A tyrosine at the end of a helix was the landmark of this site on the chaperonin-like RbcX protein from Streptophyta. In the starting complex, both chains of an antibody Fv gathered around its ring. All the complexes described here were models, and the outcomes were predicted from them rather than measured.

Target sequence: MFVPGFGEKSPEAKAADSLHNFFTFTALKIVLSQLQSYNPDAYKDLMEFAQKSPLKDGDEFVHQLMRVSPQHKTLAMRILEVRSAYASEDFEWDNVQKLSKKRMEESNTKVLREFLQQSSGMS

Starting antibody: VH: DVQLKQSGPGLVQPSQSLSITCTVSGFRSPLPVIHWVRQSPGKGLEWLGVIFSDDSKSYNAAFISRLTISKDNSKSQVFFKMNSLQANDTGIYYCGRDRVGRPMAYWGQGTSVTVSS VL: DIQMTQTTSSLSASLGDRVTISCRASQDVDDRFNWYQQKPDGTVKLLIYYASGLNSGVPSRFSGSGSGTDYSLTISNLEQEDIATYFCQQNLKAPPTFGGGTKLEIK

Predicted starting complex, target first:
């Protein structure tokens, strides 16, 4: 249950945070792929940073990246732009909703069926 | 609708400069990645260069001495300038925009350039 | 530079046919491989990205396959609007490079 004023986020806000992190690290992978092709020096620098950094909180990752150097700040800005573009242009929001609902229905049916088979089917 | 509209002259004298403007519309975000490619009878499709959202650039080594790519984000425009054109620079010049994960997903209409004496 | 070879420069086929266009890279491109369609009027579209990903708005009769150095574009159930030149491209290493193109005609 969400309680205003106690710092606890609503379930939807927590889910949005998870998607936000997913978009951030997906954007990192996309930027790395671009740099690998067009700017190998920047690729090496960003990869070294990413290998040494926790890939948990997307905004914290970007904030720490901005503080490394002016060149890293530029890469961080690019990650933010790619994150926004991916979320708005390429991510299939409706399909994710459909897949999640289908996965839940299939899993619920499987779990219940296995329980009922164990309980009655000792057959 | 996403559009890349190109403007610039079609006939160029030898040793003159070519300037083409690519105007991007139909997007809300800034110009993230814009490539320039040309097509010529002798060499087919050739990549010329790219400008990224952070203004970093990469040029084909064969053109780096005479090619400049720049942009104006407030106008959603990318500028292509190539100096010292010769007859073998005759061809069709395209700008192209990446979609995330999809190289040159959108192309301009092309600018036909003829270099004649 | 990575060289991209399309050995078939011109191909004729009938409506409804299944057509395969091949392209070979001079070295492994790790699926950083794309297909473009150029119509006779000069308009160019991305068809396939990352070897097999179908771009938005491209009919499902188009498909890409292959890996390493050898890649193919397949058009099933060929239609009149598929008259075009098809170019492969690698974008693993700059400069990105294109194949010479395969011009497809309907007989």
């Amino acid at each position: 249950m969400f309680v205003p004023g106690f710092g606890e986020k609503s379930p939807e806000a927590k889910a949005a945070d998870s998607l936000h992190n997913f978009f951030t690290f997906t954007a990192l992978k996309i930027v790395l792929s671009q740099l690998q092709s067009y700017n190998p020096d920047a690729y090496k620098d960003l990869m070294e940073f990413a290998q040494k950094s926790p890939l948990k909180d997307g905004d914290e990752f970007v904030h720490q990246l901005m503080r490394v150097s002016p060149q890293h700040k530029t890469l961080a800005m690019r990650i933010l732009e790619v994150r926004s573009a991916y979320a708005s242009e390429d991510f299939e929001w409706d399909n994710v909703q459909k897949l999640s609902k289908k996965r839940m229905e299939e899993s619920n049916t499987k779990v219940l069926r296995e329980f009922l088979q164990q309980s009655s089917g000792m057959s | 609708d996403v559009q890349l509209k190109q403007s610039g002259p079609g006939l160029v004298q030898p040793s003159q400069s070519l300037s083409i403007t690519c105007t991007v519309s139909g997007f809300r975000s800034p110009l993230p990645v814009i490539h320039w490619v040309r097509q010529s009878p002798g060499k087919g499709l050739e990549w010329l260069g790219v400008i990224f959202s952070d203004d970093s650039k990469s040029y084909n080594a064969a053109f780096i001495s005479r090619l400049t790519i720049s942009k104006d984000n407030s106008k959603s425009q990318v500028f292509f300038k190539m100096n010292s054109l010769q007859a073998n620079d005759t061809g069709i010049y395209y700008c192209g925009r990446d979609r995330v994960g999809r190289p040159m997903a959108y192309w301009g209409q092309g600018t036909s350039v003829t270099v004649s004496s | 530079d990575i060289q991209m070879t399309q050995t078939t420069s011109s191909l004729s086929a009938s409506l409804g046919d299944r057509v395969t266009i091949s392209c070979r890279a001079s070295q492994d491109v790790d699926d950083r491989f794309n297909w473009y369609q150029q119509k006779p009027d000069g308009t160019v579209k991305l068809l396939i990205y990352y070897a097999s990903g179908l771009n938005s708005g491209v009919p499902s009769r188009f498909s890409g396959s292959g890996s390493g150095t050898d890649y193919s574009l397949t058009i099933s159930n060929l239609e009149q609007e598929d008259i075009a030149t098809y170019f492969c491209q690698q974008n693993l290493k700059a400069p990105p490079t294109f194949g010479g193109g395969t011009k497809l005609e309907i007989k």

Antibody residues carry the prefix H: or L: for the heavy or light chain and are numbered sequentially along each chain. Target residues have no prefix.

The tyrosine, Y38, lay against H:H35, H:W47, H:V50, H:F52, H:S58, L:A94 and L:P96. Its neighbor S37 formed hydrogen bonds with the backbone of CDR-L3. Elsewhere, charges were paired: H:D54 with R78, H:R97 with E89, and H:R99 with D90. Each round altered the current lead, meaning the best design up to that point.

## Round 1: L:L92F

The swap L:L92F, in CDR-L3, was disfavored by the calculation. The leucine had hydrogen-bonded to S37 through its backbone. Phenylalanine has the same backbone atoms, so its larger ring may have disturbed how the loop sat, but the variant could not be placed reliably enough to tell. The leucine stayed.

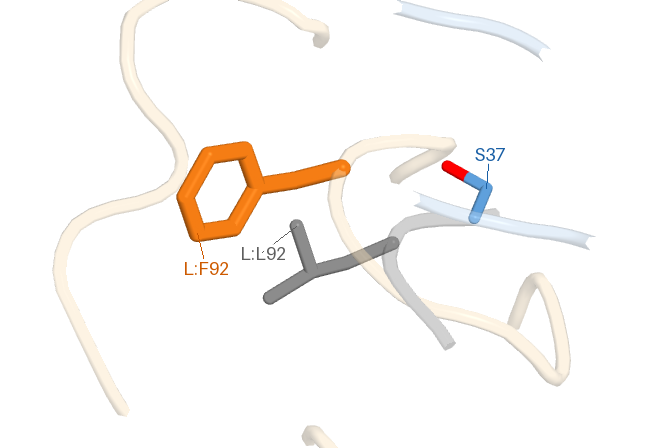
The swap L:L92F beside S37, with the old side chain in gray, the new one in orange and the target in blue. In every panel, a dashed line is a polar contact in that particular model; the text follows the consensus of the predictions, so the two can differ.

## Round 2: L:P96K

Farther along CDR-L3, L:P96K left predicted binding essentially unchanged. Proline had simply rested against Y38, whereas lysine kept that contact and added hydrogen bonds to S37 and Y38. A salt bridge also appeared between H:R102 and E92, while H:H35 lost touch with Y38. The cost of confining a long, charged side chain may have offset the new bonds. The starting design remained the current lead.

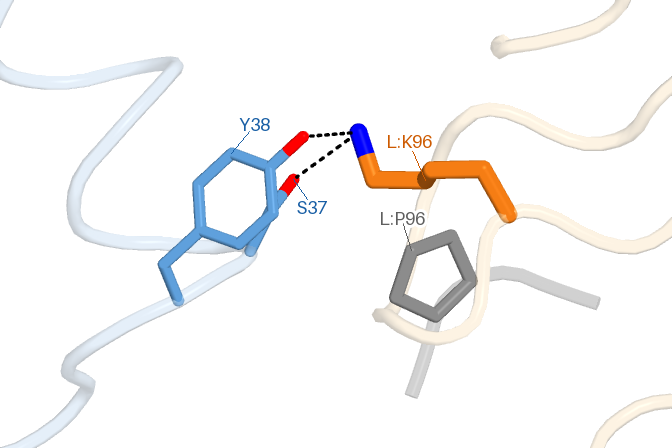
L:P96K with target residues S37 and Y38.

## Round 3: H:S53E

In CDR-H2, H:S53E was predicted to diminish binding. The serine had formed a hydrogen bond with E81, and no dependable arrangement emerged for the glutamate variant. A plausible reading was that a longer, negatively charged side chain sat poorly beside the target's own carboxylate. The swap was dropped.

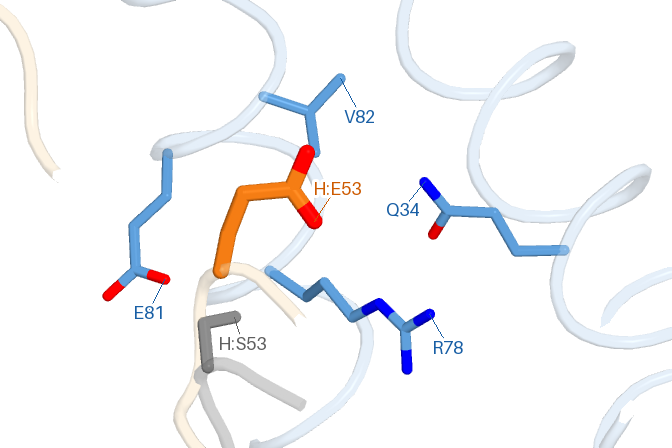
H:S53E with Q34, R78, E81 and V82 of the target.

## Round 4: L:P96D

With L:P96D, the modelled interface improved greatly. Aspartate preserved the proline's packing against Y38 and added a hydrogen bond to it, while the backbone of H:V100 gained a hydrogen bond to D90.

Lysine had also bonded to Y38 without benefit, so the mere presence of a bond could not explain the gain. A short carboxylate, well suited to accepting a hydrogen bond from a tyrosine hydroxyl, probably fitted this confined spot better. The variant became the current lead.

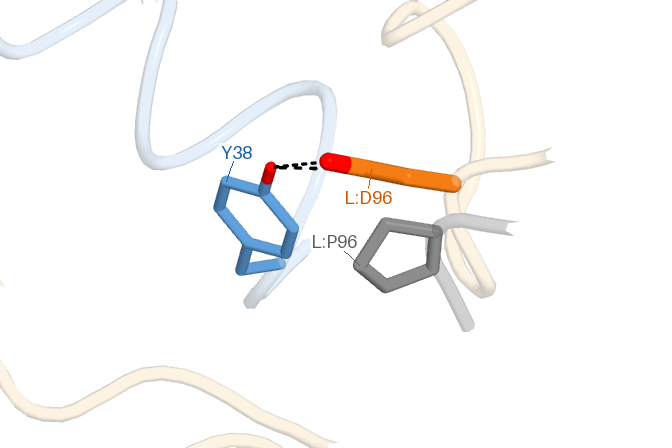
L:P96D beside target residue Y38.

## Round 5: L:D96Y

At the same position, L:D96Y was computed to be strongly unfavorable. It removed the aspartate that had both touched and hydrogen-bonded to Y38, and the resulting complex was too uncertain for new contacts to be assigned. Tyrosine can form hydrogen bonds too, but its ring was presumably too bulky to take over that role. Aspartate was retained.

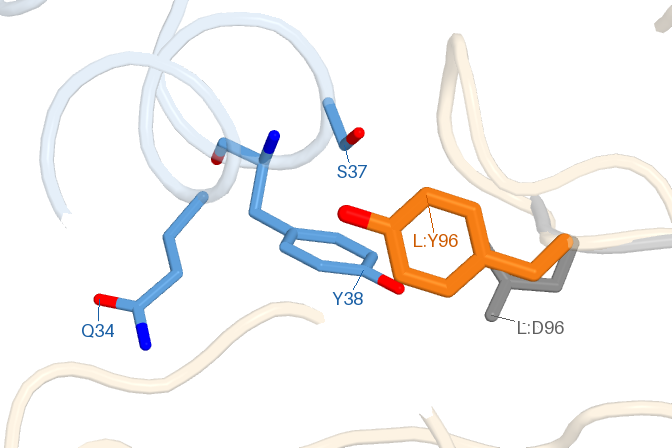
L:D96Y superimposed on the earlier design's pose, with Q34, S37 and Y38 of the target.

## Round 6: H:L31Y

The CDR-H1 swap H:L31Y was predicted to boost binding. Leucine had made no lasting contact with the target. Tyrosine lay against R78, E81, V82 and A85 and formed a hydrogen bond with Q34. Nearby, H:S29 came against A85, although H:R99 lost a hydrogen bond to the backbone of D90.

The gain probably reflected the two sides of tyrosine's character, with a broad ring to cover a helix face and a polar tip to reach a partner beyond it. The swap was carried forward.

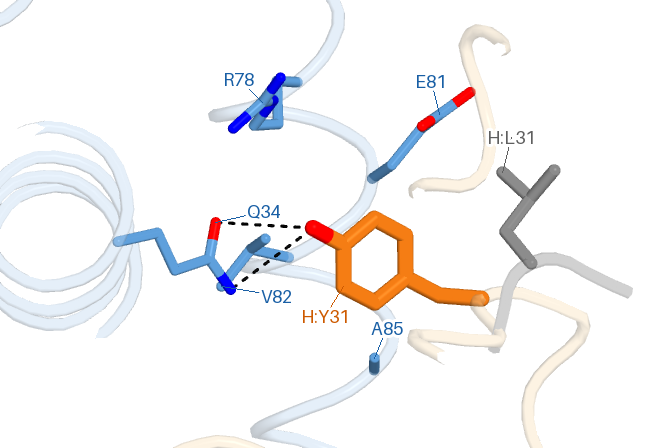
H:L31Y with target residues Q34, R78, E81, V82 and A85.

## Round 7: H:R102N

The calculation was indifferent to H:R102N in CDR-H3. Neither side chain engaged the target consistently, although the loop's other contacts shifted. H:V100 exchanged its contact with I30 for packing against E89 and D90, and the backbone of H:G101 bonded to D90. These changes apparently balanced out, and the arginine was kept.

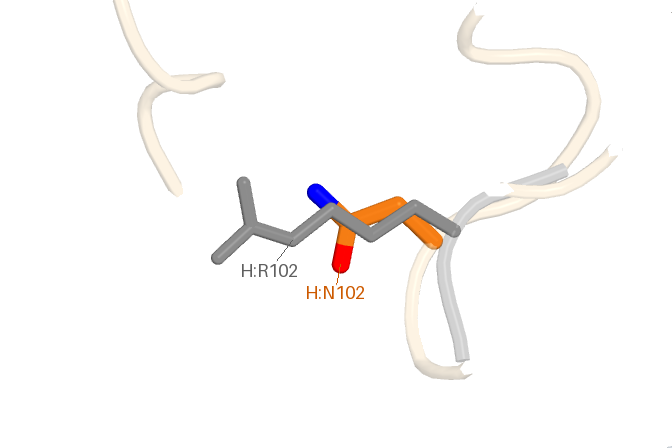
H:R102N, with no target residue near enough to be drawn.

## Round 8: H:P32M and H:S56E

A variant combining H:P32M in CDR-H1 with H:S56E in CDR-H2 was expected to be a stronger binder. Neither proline nor methionine at H:32 held a steady contact with the target. At H:56, the serine's hydrogen bond to R78 gave way to a salt bridge, and the glutamate also touched and hydrogen-bonded to N39.

The longer reach at H:56 offered a visible explanation, but removing a proline could also have changed how CDR-H1 settled. Neither swap was tested alone, so the credit could not be divided. Both entered the current lead.

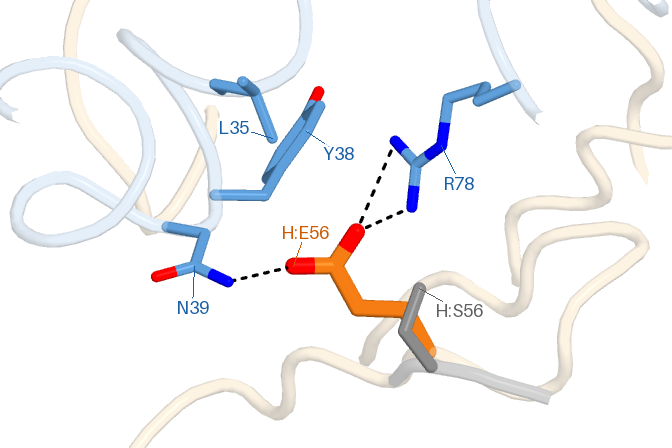
H:S56E with L35, Y38, N39 and R78 of the target.

## Round 9: L:A94F

The modelled interface deteriorated sharply with L:A94F in CDR-L3. Phenylalanine kept the alanine's backbone hydrogen bond to S37 and its contact with Y38, and it also pressed against S37. New contacts even appeared between H:E56 and Y38 and between L:R32 and S33.

However, H:H35, H:W47 and H:V50 all lost their packing against Y38. The added ring seemed to have displaced the tyrosine from its seat on the heavy chain, a loss the new contacts did not repay. Alanine stayed.

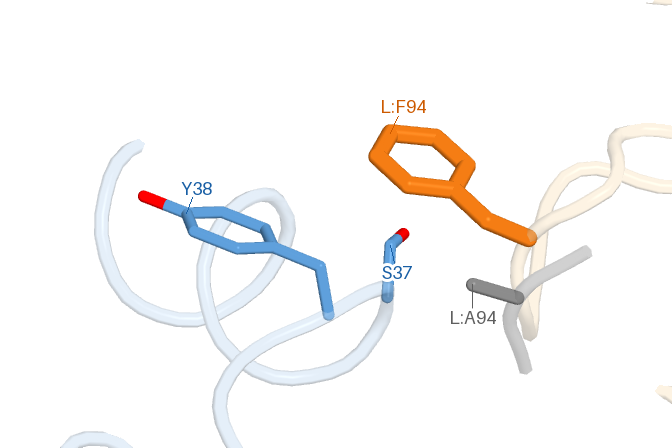
L:A94F beside target residues S37 and Y38.

## Round 10: H:R28Q and H:E56W

Together, H:R28Q in CDR-H1 and H:E56W in CDR-H2 were computed to be roughly neutral. Arginine had leaned on S88, whereas glutamine only grazed E89. Tryptophan gave up the salt bridge to R78 and the hydrogen bond to N39, but still lay against N39 and bonded to the backbone of Y38. Packing was also lost between H:S29 and E89 and between H:Y31 and E81.

The result suggested that H:56 could serve without a negative charge, though the paired swap clouded that inference. Neither change was adopted.

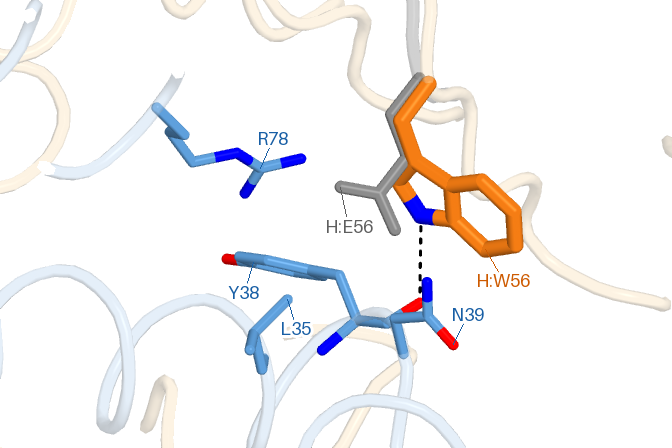
H:E56W with target residues L35, Y38, N39 and R78.

## Round 11: L:D96F

Back in CDR-L3, L:D96F was heavily disfavored by the calculation. Phenylalanine touched S37 and Y38 but could not replace the aspartate's hydrogen bond to Y38. Although L:R32 gained a bond to S33, H:H35 lost its packing with Y38, H:S53 its bond to E81, and H:E56 its packing with N39.

Both aromatic replacements had now fared badly, with or without a hydroxyl, which pointed to ring bulk as a likely problem. The current lead kept its aspartate.

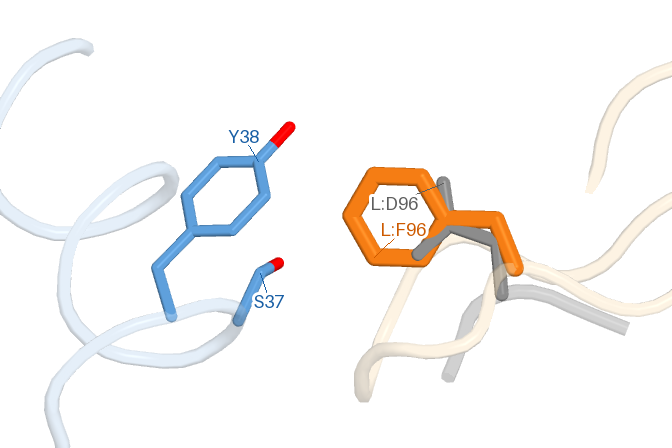
L:D96F with S37 and Y38 of the target.

## Round 12: H:R28K

The conservative CDR-H1 swap H:R28K made no appreciable difference to predicted binding. Lysine rested against S88 as arginine had, suggesting that either long, basic side chain could supply this contact. The current lead was unchanged.

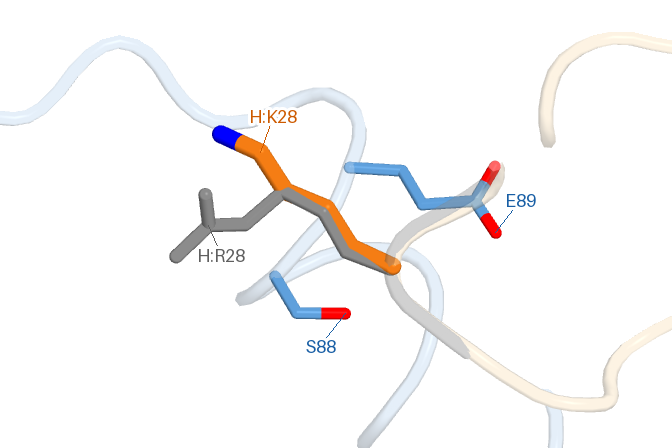
H:R28K near target residues S88 and E89.

## Round 13: H:R99S

The variant carrying H:R99S in CDR-H3 was expected to bind about as well as the current lead. Arginine had lain against D90 and formed salt bridges with D90 and E92, while serine made only a hydrogen bond to D90. Salt bridges often yield little net benefit because their charges must shed water to pair, and that may have applied here. The swap was not taken up.

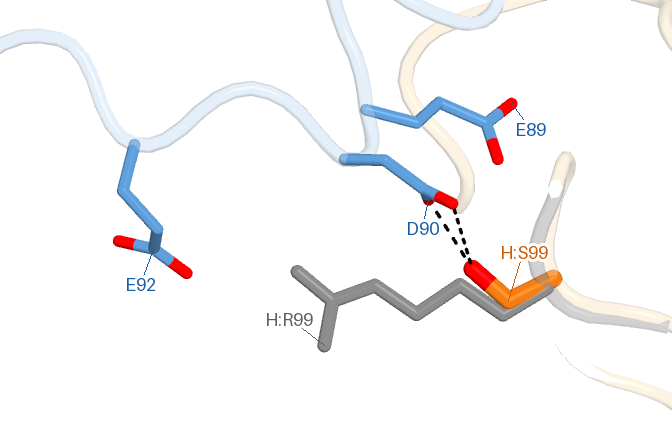
H:R99S with E89, D90 and E92 of the target.

## Round 14: H:S29I

After H:S29I in CDR-H1, the modelled interface neither improved nor deteriorated. Serine had touched A85 and E89, bonding to the latter through both backbone and side chain. Isoleucine instead lay against S84 and A85, and H:D54 gained a contact with T74. Nonpolar packing apparently made up for the lost hydrogen bonds. Serine remained.

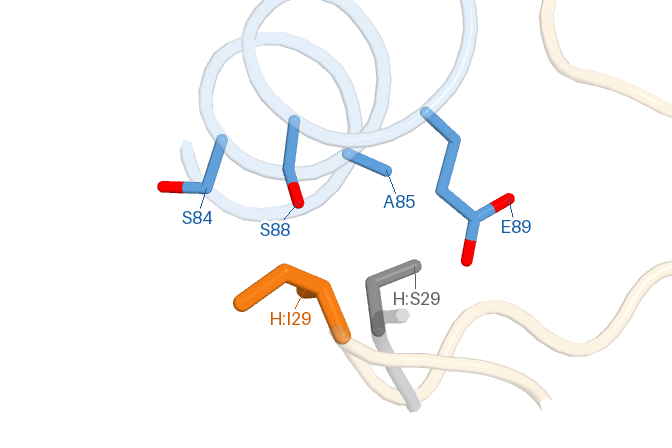
H:S29I with target residues S84, A85, S88 and E89.

## Round 15: H:D54T and L:L92S

Pairing H:D54T in CDR-H2 with L:L92S in CDR-L3 was predicted to diminish binding. Threonine lost the aspartate's salt bridge to R78 and merely brushed E81. Serine preserved the backbone bond to S37 but lacked the leucine's contact with Q36, and H:E56 no longer rested against N39. Lost charge pairing, lost packing or both could have been responsible. Both swaps were discarded.

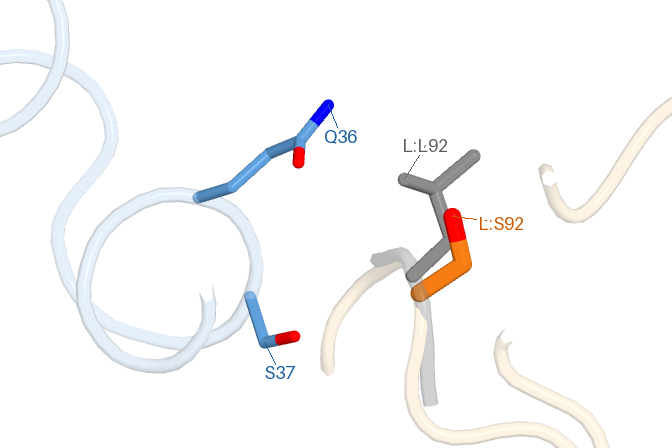
L:L92S beside Q36 and S37 of the target.

## The resulting design

The best design overall carried L:P96D, H:L31Y, H:P32M and H:S56E, and it was expected to be a much stronger binder than the starting antibody.

Final antibody: VH: DVQLKQSGPGLVQPSQSLSITCTVSGFRSPYMVIHWVRQSPGKGLEWLGVIFSDDEKSYNAAFISRLTISKDNSKSQVFFKMNSLQANDTGIYYCGRDRVGRPMAYWGQGTSVTVSS VL: DIQMTQTTSSLSASLGDRVTISCRASQDVDDRFNWYQQKPDGTVKLLIYYASGLNSGVPSRFSGSGSGTDYSLTISNLEQEDIATYFCQQNLKAPDTFGGGTKLEIK

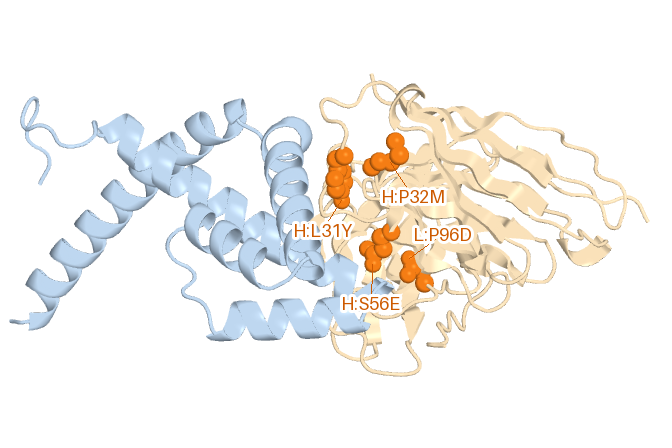
The whole final complex, with the target in pale blue, the binder in pale orange and the side chains that differ from the start as orange spheres.

Above all, the predictions favored a close fit around Y38, with H:H35, H:W47, H:V50 and H:F52 against the ring, a small residue at L:94 and a short hydrogen-bond acceptor, aspartate, at L:96. Alongside, the CDR-L3 backbone held S37. On the helix running from R78 to A85, they favored tyrosine at H:31 and a small hydroxyl-bearing side chain at H:53. Acidic residues at H:54 and H:56 complemented R78, although that evidence came from paired swaps, and tryptophan appeared tolerable at H:56.

The replacements tried at H:28, H:29, H:99 and H:102 made little computed difference. The changes to avoid, according to the predictions, were a glutamate at H:53 facing E81, and aromatic bulk in CDR-L3, at L:92 and especially at L:94 and L:96 beside the target's tyrosine.